# Editing a minibinder against ATP synthase subunit delta

The target was subunit delta of ATP synthase, the enzyme that makes ATP from an ion gradient. Its site combined two helices bearing hydrophobic and charged side chains with neighboring strands and loops. All structures and binding effects described here came from computation rather than measurement.

Target sequence: MKHSRAALRYAKAVLSLSLDLNTADKVNEDMKSISTTIAGSKELEIMLSSPVIKTKVKKSALLAVFKNLNNTTIGLIDQLIENKRLPLLANIAKQYGIIYNYHIGTQVAKVTTAIPLTEALEKKVLAKVKEMIGKTVDLEKIVDPSIIGGFILRVGDKQFDASISGKIKNLRREFEANHYVKKI

Starting binder, a helical protein of 89 residues: SEEAERELADALDLILAQVLPELSEEQKDRIIEATLKNEDYLDQIEDIEEEQKEDLEAVGGDRKKMIEVSEEKFRKLGEVFKEILRENQ

In silico complex, binder last:
Amino acid sequence: MKHSRAALRYAKAVLSLSLDLNTADKVNEDMKSISTTIAGSKELEIMLSSPVIKTKVKKSALLAVFKNLNNTTIGLIDQLIENKRLPLLANIAKQYGIIYNYHIGTQVAKVTTAIPLTEALEKKVLAKVKEMIGKTVDLEKIVDPSIIGGFILRVGDKQFDASISGKIKNLRREFEANHYVKKI
Amino acid sequence: SEEAERELADALDLILAQVLPELSEEQKDRIIEATLKNEDYLDQIEDIEEEQKEDLEAVGGDRKKMIEVSEEKFRKLGEVFKEILRENQ
């Protein structure tokens, strides 16, 4: 089955339309919900692929599972029904998320902590990453209990180590270096 | 230097969000200001991280015990920051 190529074509068309309509963010929320839910439900996957279930029943089931879909998302479902491509829905949703993230410049940052992040730290890390690279990012959270004194933030080839003791040593070293020249 | 102070202040701000997430931004700023100007506070913070290092070495790689060591050290750090706040309000 040639699902990834056709799915990408549909995802590109939907993204283009949703950008023209200023609905791309809401459609992305819809696509995340669709992709996640179908991936977690073998029954939905089978229903969408069934040759014996009527398309009206399939659409009704989708609208019962997914509440408050944007009209652009509903239009995609209708077009897939018309083209007999409804089994592509989950892959289209996944591909839409990928090209949407590329379009808005989203990158993934890795934050490694000795214990799980608080919400407050997560917000500060995201703000720090935006300051560092000028872009909105998704955050991958990793717990590594072997790290000392804080956390490590990696974005692309840049790294910020929040070791307080290392920064204290740097500050003290600079005071000592300035000792010779700091008169008056 | 101003750069070294700013880097330490940024690290303290991030650690405070992990250790004492309930504090307001003004309370965190007061802690950071006091910490940067007081060698005893800096020494206490360094001692906590050195203790963590020693305790992690003693645990020998047991993931559960390593998490417990780190949780204890973040709790101790929280108590130090709370004391700094009390002393500098």
């Amino acid at each position: 089955m040639k699902h990834s190529r056709a799915a990408l074509r549909y995802a590109k068309a939907v993204l283009s339309l949703s950008l023209d309509l200023n609905t791309a963010d809401k459609v992305n929320e819809d696509m995340k919900s669709i992709s996640t839910t179908i991936a977690g439900s073998k029954e939905l996957e089978i229903m969408l692929s069934s040759p014996v279930i009527k398309t009206k029943v399939k659409k009704s089931a989708l609208l019962a599972v997914f509440k408050n879909l944007n009209n652009t998302t509903i239009g995609l479902i209708d077009q897939l029904i018309e083209n007999k491509r409804l089994p592509l829905l989950a892959n289209i949703a996944k591909q839409y998320g990928i090209i949407y993230n590329y379009h808005i410049g989203t990158q993934v940052a890795k934050v490694t902590t000795a214990i799980p992040l608080t919400e407050a730290l997560e917000k500060k890390v995201l703000a720090k990453v935006k300051e560092m690279i000028g872009k909105t990012v998704d955050l991958e959270k990793i717990v590594d209990p072997s790290i000392i004194g804080g956390f490590i933030l990696r974005v692309g080839d840049k790294q910020f180590d929040a070791s307080i003791s290392g920064k204290i040593k740097n500050l003290r070293r600079e005071f000592e270096a300035n000792h010779y020249v700091k008169k008056i | 230097s101003e750069e070294a102070e700013r880097e330490l202040a940024d690290a303290l701000d991030l650690i405070l969000a992990q250790v004492l997430p309930e504090l307001s931004e003004e309370q965190k700023d007061r802690i950071i200001e006091a910490t940067l100007k007081n060698e005893d506070y800096l020494d206490q913070i360094e001692d906590i991280e050195e203790e963590q290092k020693e305790d992690l070495e003693a645990v020998g790689g047991d993931r559960k015990k390593m998490i417990e060591v780190s949780e204890e050290k973040f709790r101790k750090l929280g108590e130090v920051f709370k004391e700094i706040l009390r002393e500098n309000q």

Each step edited the incumbent, the best binder so far, and was compared with it.

## Step 1: D13Q and I15A

On binder helix 1, D13 formed a salt bridge with target K124, and I15 packed against target F151 and I164. The pair was predicted to be neutral, and the incumbent stayed. Both new residues only grazed the target, suggesting that the original contacts were dispensable.

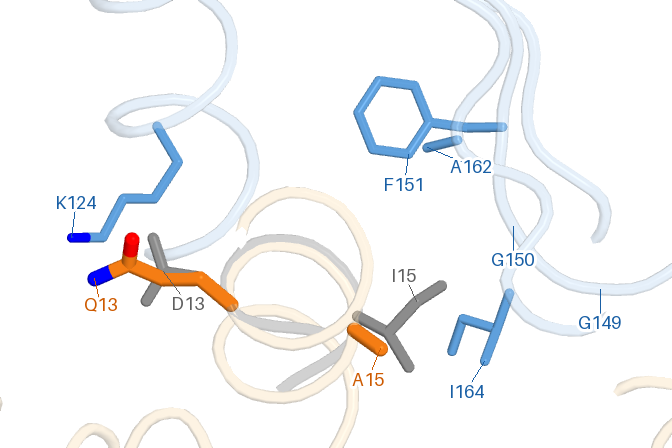
I15A and D13Q are shown near target K124, F151 and I164, with old side chains gray, new ones orange and target residues blue. Here and below, any dashes link polar atoms that lie close in one sampled model; the discussion ignores those that don't recur across predictions.

## Step 2: I67L

I67, on binder helix 4, rested against target P145. The variant was predicted to bind better and became the incumbent. Leucine kept that contact and added target I115, probably because branching farther from the backbone let it reach both nonpolar loop residues.

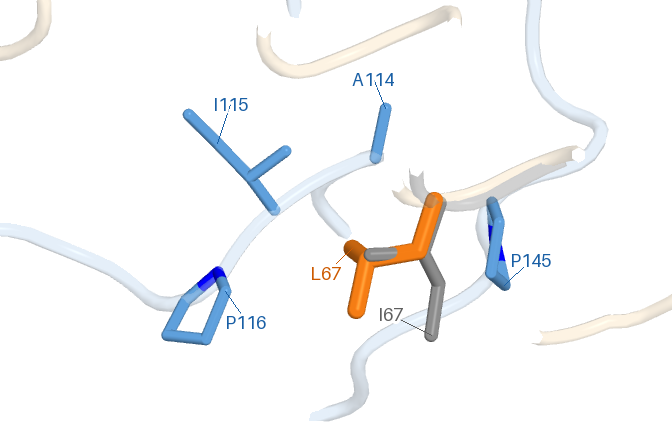
I67L is shown beside target I115 and P145.

## Step 3: L12V

Binder L12, on helix 1, touched target I164. The predicted effect was negligible, and leucine was retained. Valine reached the same partner, so a smaller hydrophobic side chain apparently sufficed.

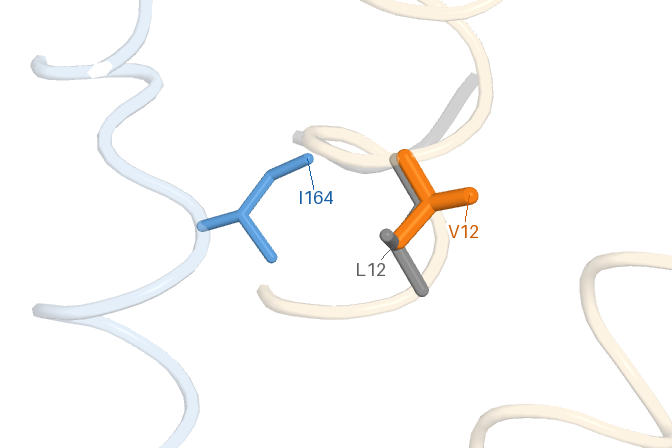
L12V is shown with target I164.

## Step 4: D13Q and E49Q

Binder D13 paired with target K124, while E49 on helix 3 touched target G149 and hydrogen-bonded to target S165. Predicted binding was about unchanged, and neither edit was kept. The salt bridge disappeared, but binder Q49 retained both neighbors and bonded to the serine's backbone, suggesting that position 49 did not need a charge.

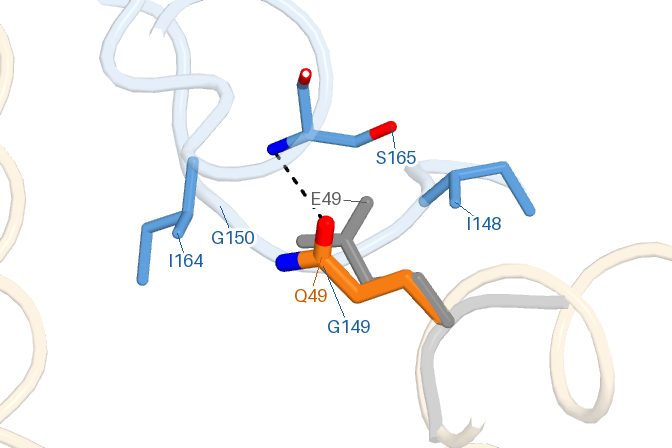
E49Q is shown near target G149 and S165.

## Step 5: L56P and F74M

L56 on binder helix 3 contacted target S146, and F74 on helix 4 contacted target I115. The pair was predicted to be strongly deleterious and was discarded. The variant could not be placed reliably on the target. Proline may have disrupted helix 3, although its effect was not isolated.

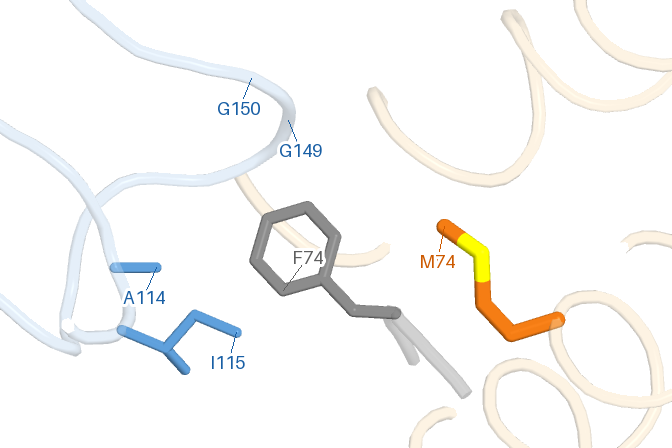
F74M is shown near target I115 and G149, with the variant laid onto the earlier design's pose.

## Step 6: Q18N and M66Q

Q18 on binder helix 1 hydrogen-bonded to the backbone of target P116 and T118 and lay against target L117 and L121. Binder M66, on helix 4, covered target P145 and S146. The variant was predicted to bind far worse and was dropped. Asparagine kept both backbone bonds but lost target L117, while glutamine kept methionine's partners. These modest contact changes did not explain so large a decline.

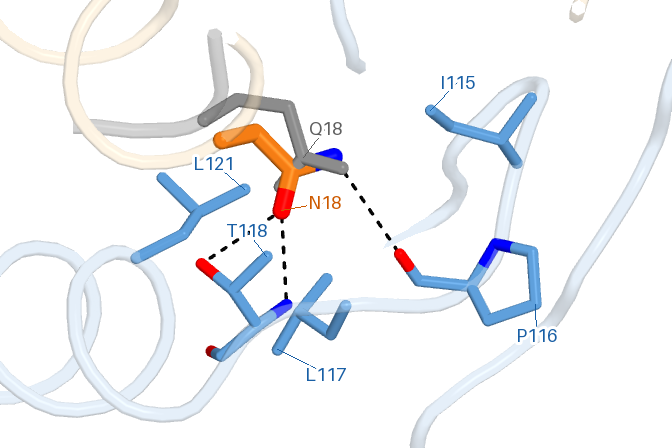
Q18N is shown with target P116, L117, T118 and L121.

## Step 7: E49S and R63L

Binder E49 contacted target G149 and S165, while R63 on helix 4 bonded to the backbone of target V143 and touched target P145. The predicted effect was negative, so the incumbent stood. Both replacements made only faint contact. Lost reach probably outweighed a new salt bridge between binder E50 and target K169.

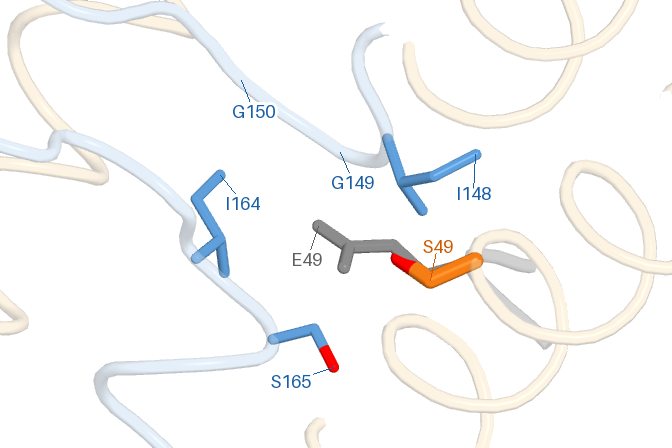
E49S is shown near target I148, G149 and S165.

## Step 8: L8A and E39S

L8 on binder helix 1 leaned on target K167 and I168, and E39 on helix 3 formed a salt bridge with target R172. Together the edits were predicted to be neutral and were not kept. Alanine made little contact, and serine's backbone bonded to the arginine. New packing between binder A11 and target I164 may have compensated.

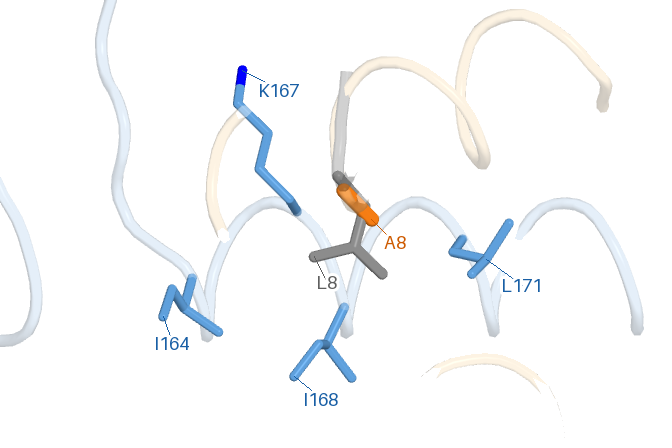
L8A is shown beside target K167, I168 and L171.

## Step 9: Q18Y and E49D

Binder Q18 hydrogen-bonded to target P116 and T118, and binder E49 to target S165. The variant scored below the incumbent in predicted binding and was set aside. Tyrosine lost the bond to target T118, aspartate lost target G149, and binder A17 lost contact with target T118, A120 and L121. Either the bulky ring or the shortened acid could have been responsible.

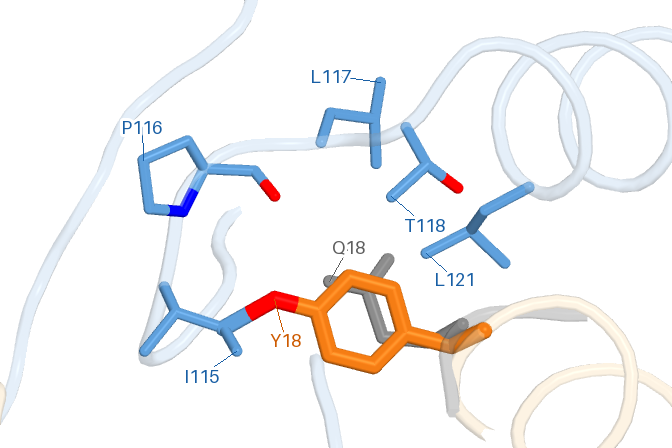
Q18Y is shown with target I115, P116, T118 and L121.

## Step 10: Q52I and S70F

Q52 on binder helix 3 hydrogen-bonded to the backbone of target I147 and G149, as S70 on helix 4 did to that of target P145. The predicted effect was strongly negative, and both edits were rejected. No dependable binding geometry emerged. Neither new side chain could form those bonds, and phenylalanine may also have crowded the loop.

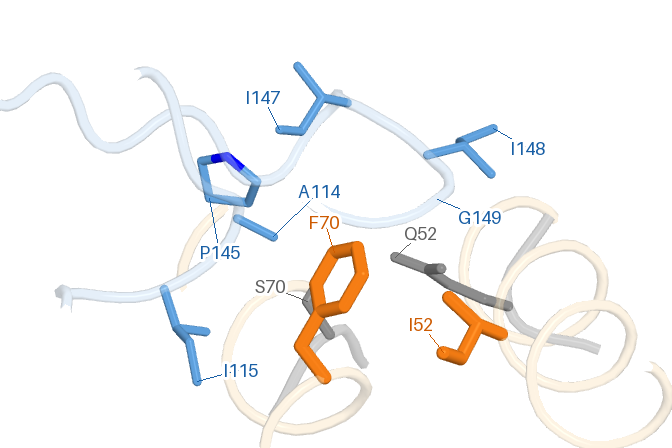
S70F and Q52I are shown near target P145, I147 and G149.

## Step 11: E46R and Q52M

On binder helix 3, E46 touched target I168 and paired with target R172, while Q52 bonded to target I147 and G149. The combination was predicted to be deleterious and was dropped. Arginine put a positive charge beside target R172, and methionine merely brushed the loop. Repulsion and lost hydrogen bonds were both plausible causes.

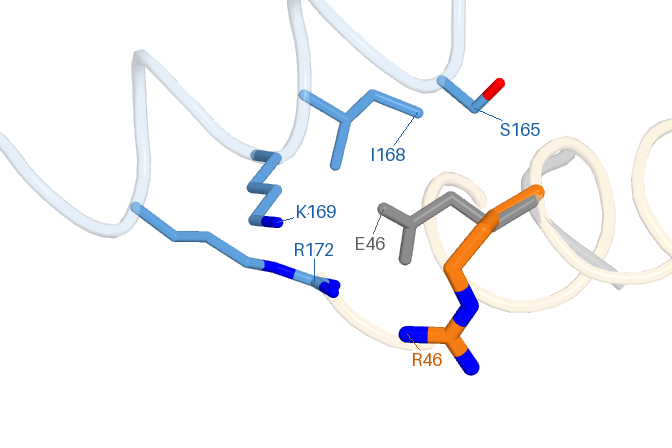
E46R is shown beside target I168 and R172.

## Step 12: A17L and M66D

A17 on binder helix 1 nestled against target A120, L121 and K124, with its backbone bonded to target T118. Binder M66 covered target P145 and S146. Predicted to bind worse, the variant was discarded. Leucine retained only target K124, aspartate only target P145, and binder Q18 lost its bond to target T118. Extra bulk may have displaced helix 1, and a charge probably suited the proline surface poorly.

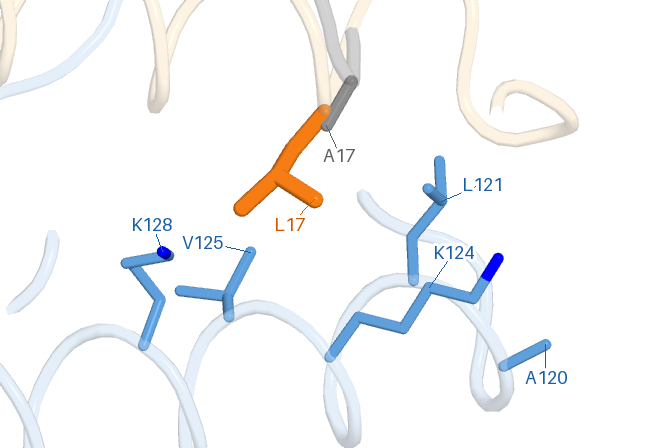
A17L is shown with target A120, L121 and K124.

## Step 13: Q18F

Binder Q18 bonded to the backbone of target P116 and T118. This single edit was predicted to be deleterious, so glutamine stayed. Phenylalanine lay against target I115, T118 and L121 but made neither bond, and binder A17 lost target T118 and A120. Aromatic packing apparently could not replace a well-fitted amide.

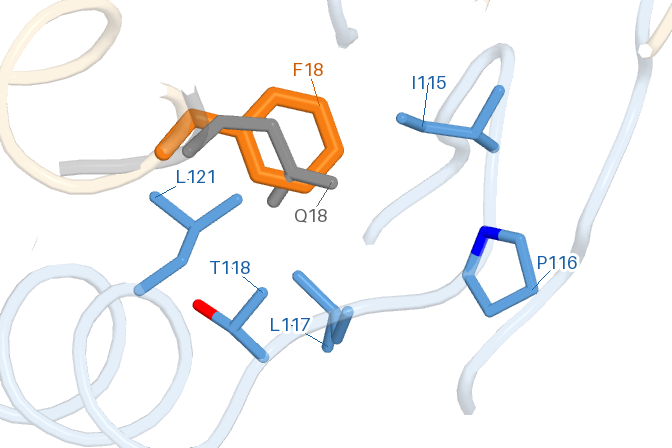
Q18F is shown near target I115, T118 and L121.

## Step 14: A11V and L14M

On binder helix 1, A11 touched target A162 and K167, and L14 sat among target L121, K124, F151 and F160. The predicted effect was positive, and both edits entered the incumbent. Valine added target I164, while methionine kept leucine's partners. The pair may have filled this largely hydrophobic surface more snugly, though neither edit was tested alone.

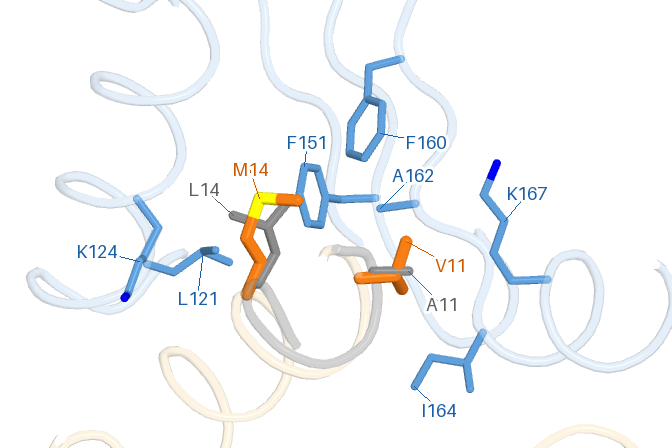
L14M and A11V are shown with target L121, F151, F160 and I164.

## Step 15: E2S and D10E

In the incumbent, neither E2 in the binder's opening loop nor D10 on helix 1 contacted the target consistently. The variant scored above it in predicted binding and replaced it. Serine hydrogen-bonded to target E174. Glutamate reached target F160 and formed a salt bridge with target K128, despite approaching the like charge of target E131. Elsewhere, binder A4 gained target E174, and binder L12 lost target I164. Either new polar link could have supplied the benefit.

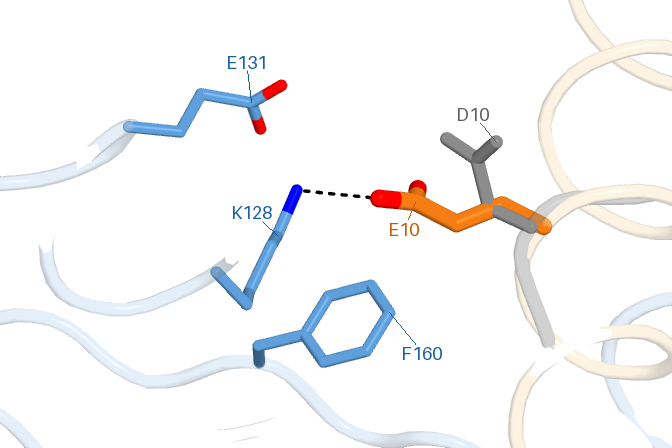
D10E is shown beside target K128, E131 and F160.

## Step 16: L8W and F74I

Binder L8 contacted target K167 and I168, and binder F74 contacted target I115 and G149. The predicted effect was neutral, leaving the incumbent in place. Tryptophan added target I164 and L171, but isoleucine lost target G149, and binder V11 and Q18 shed some packing. Gains and losses may have cancelled.

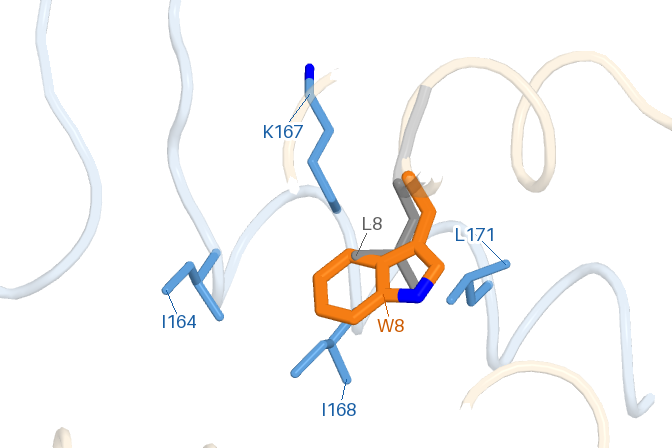
L8W is shown near target I164, K167, I168 and L171.

## The final design

The best design came from step 15 and carried E2S, D10E, A11V, L14M and I67L. It was predicted to bind far better than the start, with a confidently modelled interface.

Final sequence: SSEAERELAEVLDMILAQVLPELSEEQKDRIIEATLKNEDYLDQIEDIEEEQKEDLEAVGGDRKKMLEVSEEKFRKLGEVFKEILRENQ

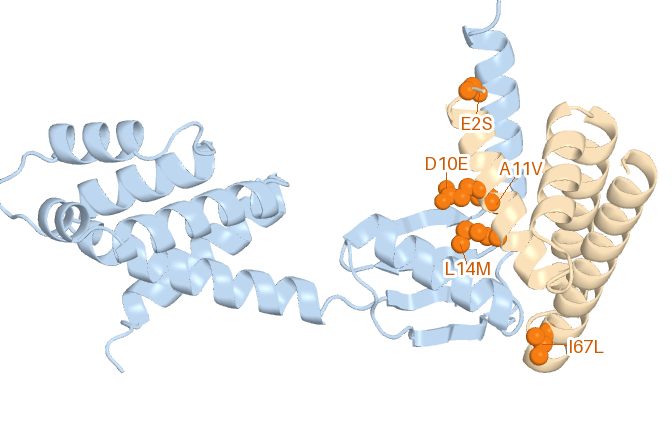
The final complex is shown with the target pale blue, the binder pale orange and side chains that differ from the start as orange spheres.

## What this target wants from a binder

The predictions favored nonpolar packing in two regions: binder L67 against target I115 and P145, and binder V11 and M14, introduced together, across target L121, F151, F160 and I164. They also favored binder S2 and E10 as a pair, offering a hydrogen bond to target E174 and a long acidic side chain to target K128.

Along the target's loops, the preferred binder kept polar Q18, Q52, R63 and S70 bonded to the backbone. It also kept small A17, hydrophobic M66, a long polar residue at 49 and acidic E46 opposite target R172. Of these, only Q18 was tested alone, so the other preferences were less certain. Binder positions 8, 12, 13, 15 and 39 tolerated the edits tried.

The predictions argued against an aromatic ring at binder position 18. Paired edits also cautioned against proline in helix 3, bulk at 17 or 70, shorter side chains at 18, 49 or 63, positive charge at 46, nonpolar residues at 52 and polar ones at 66.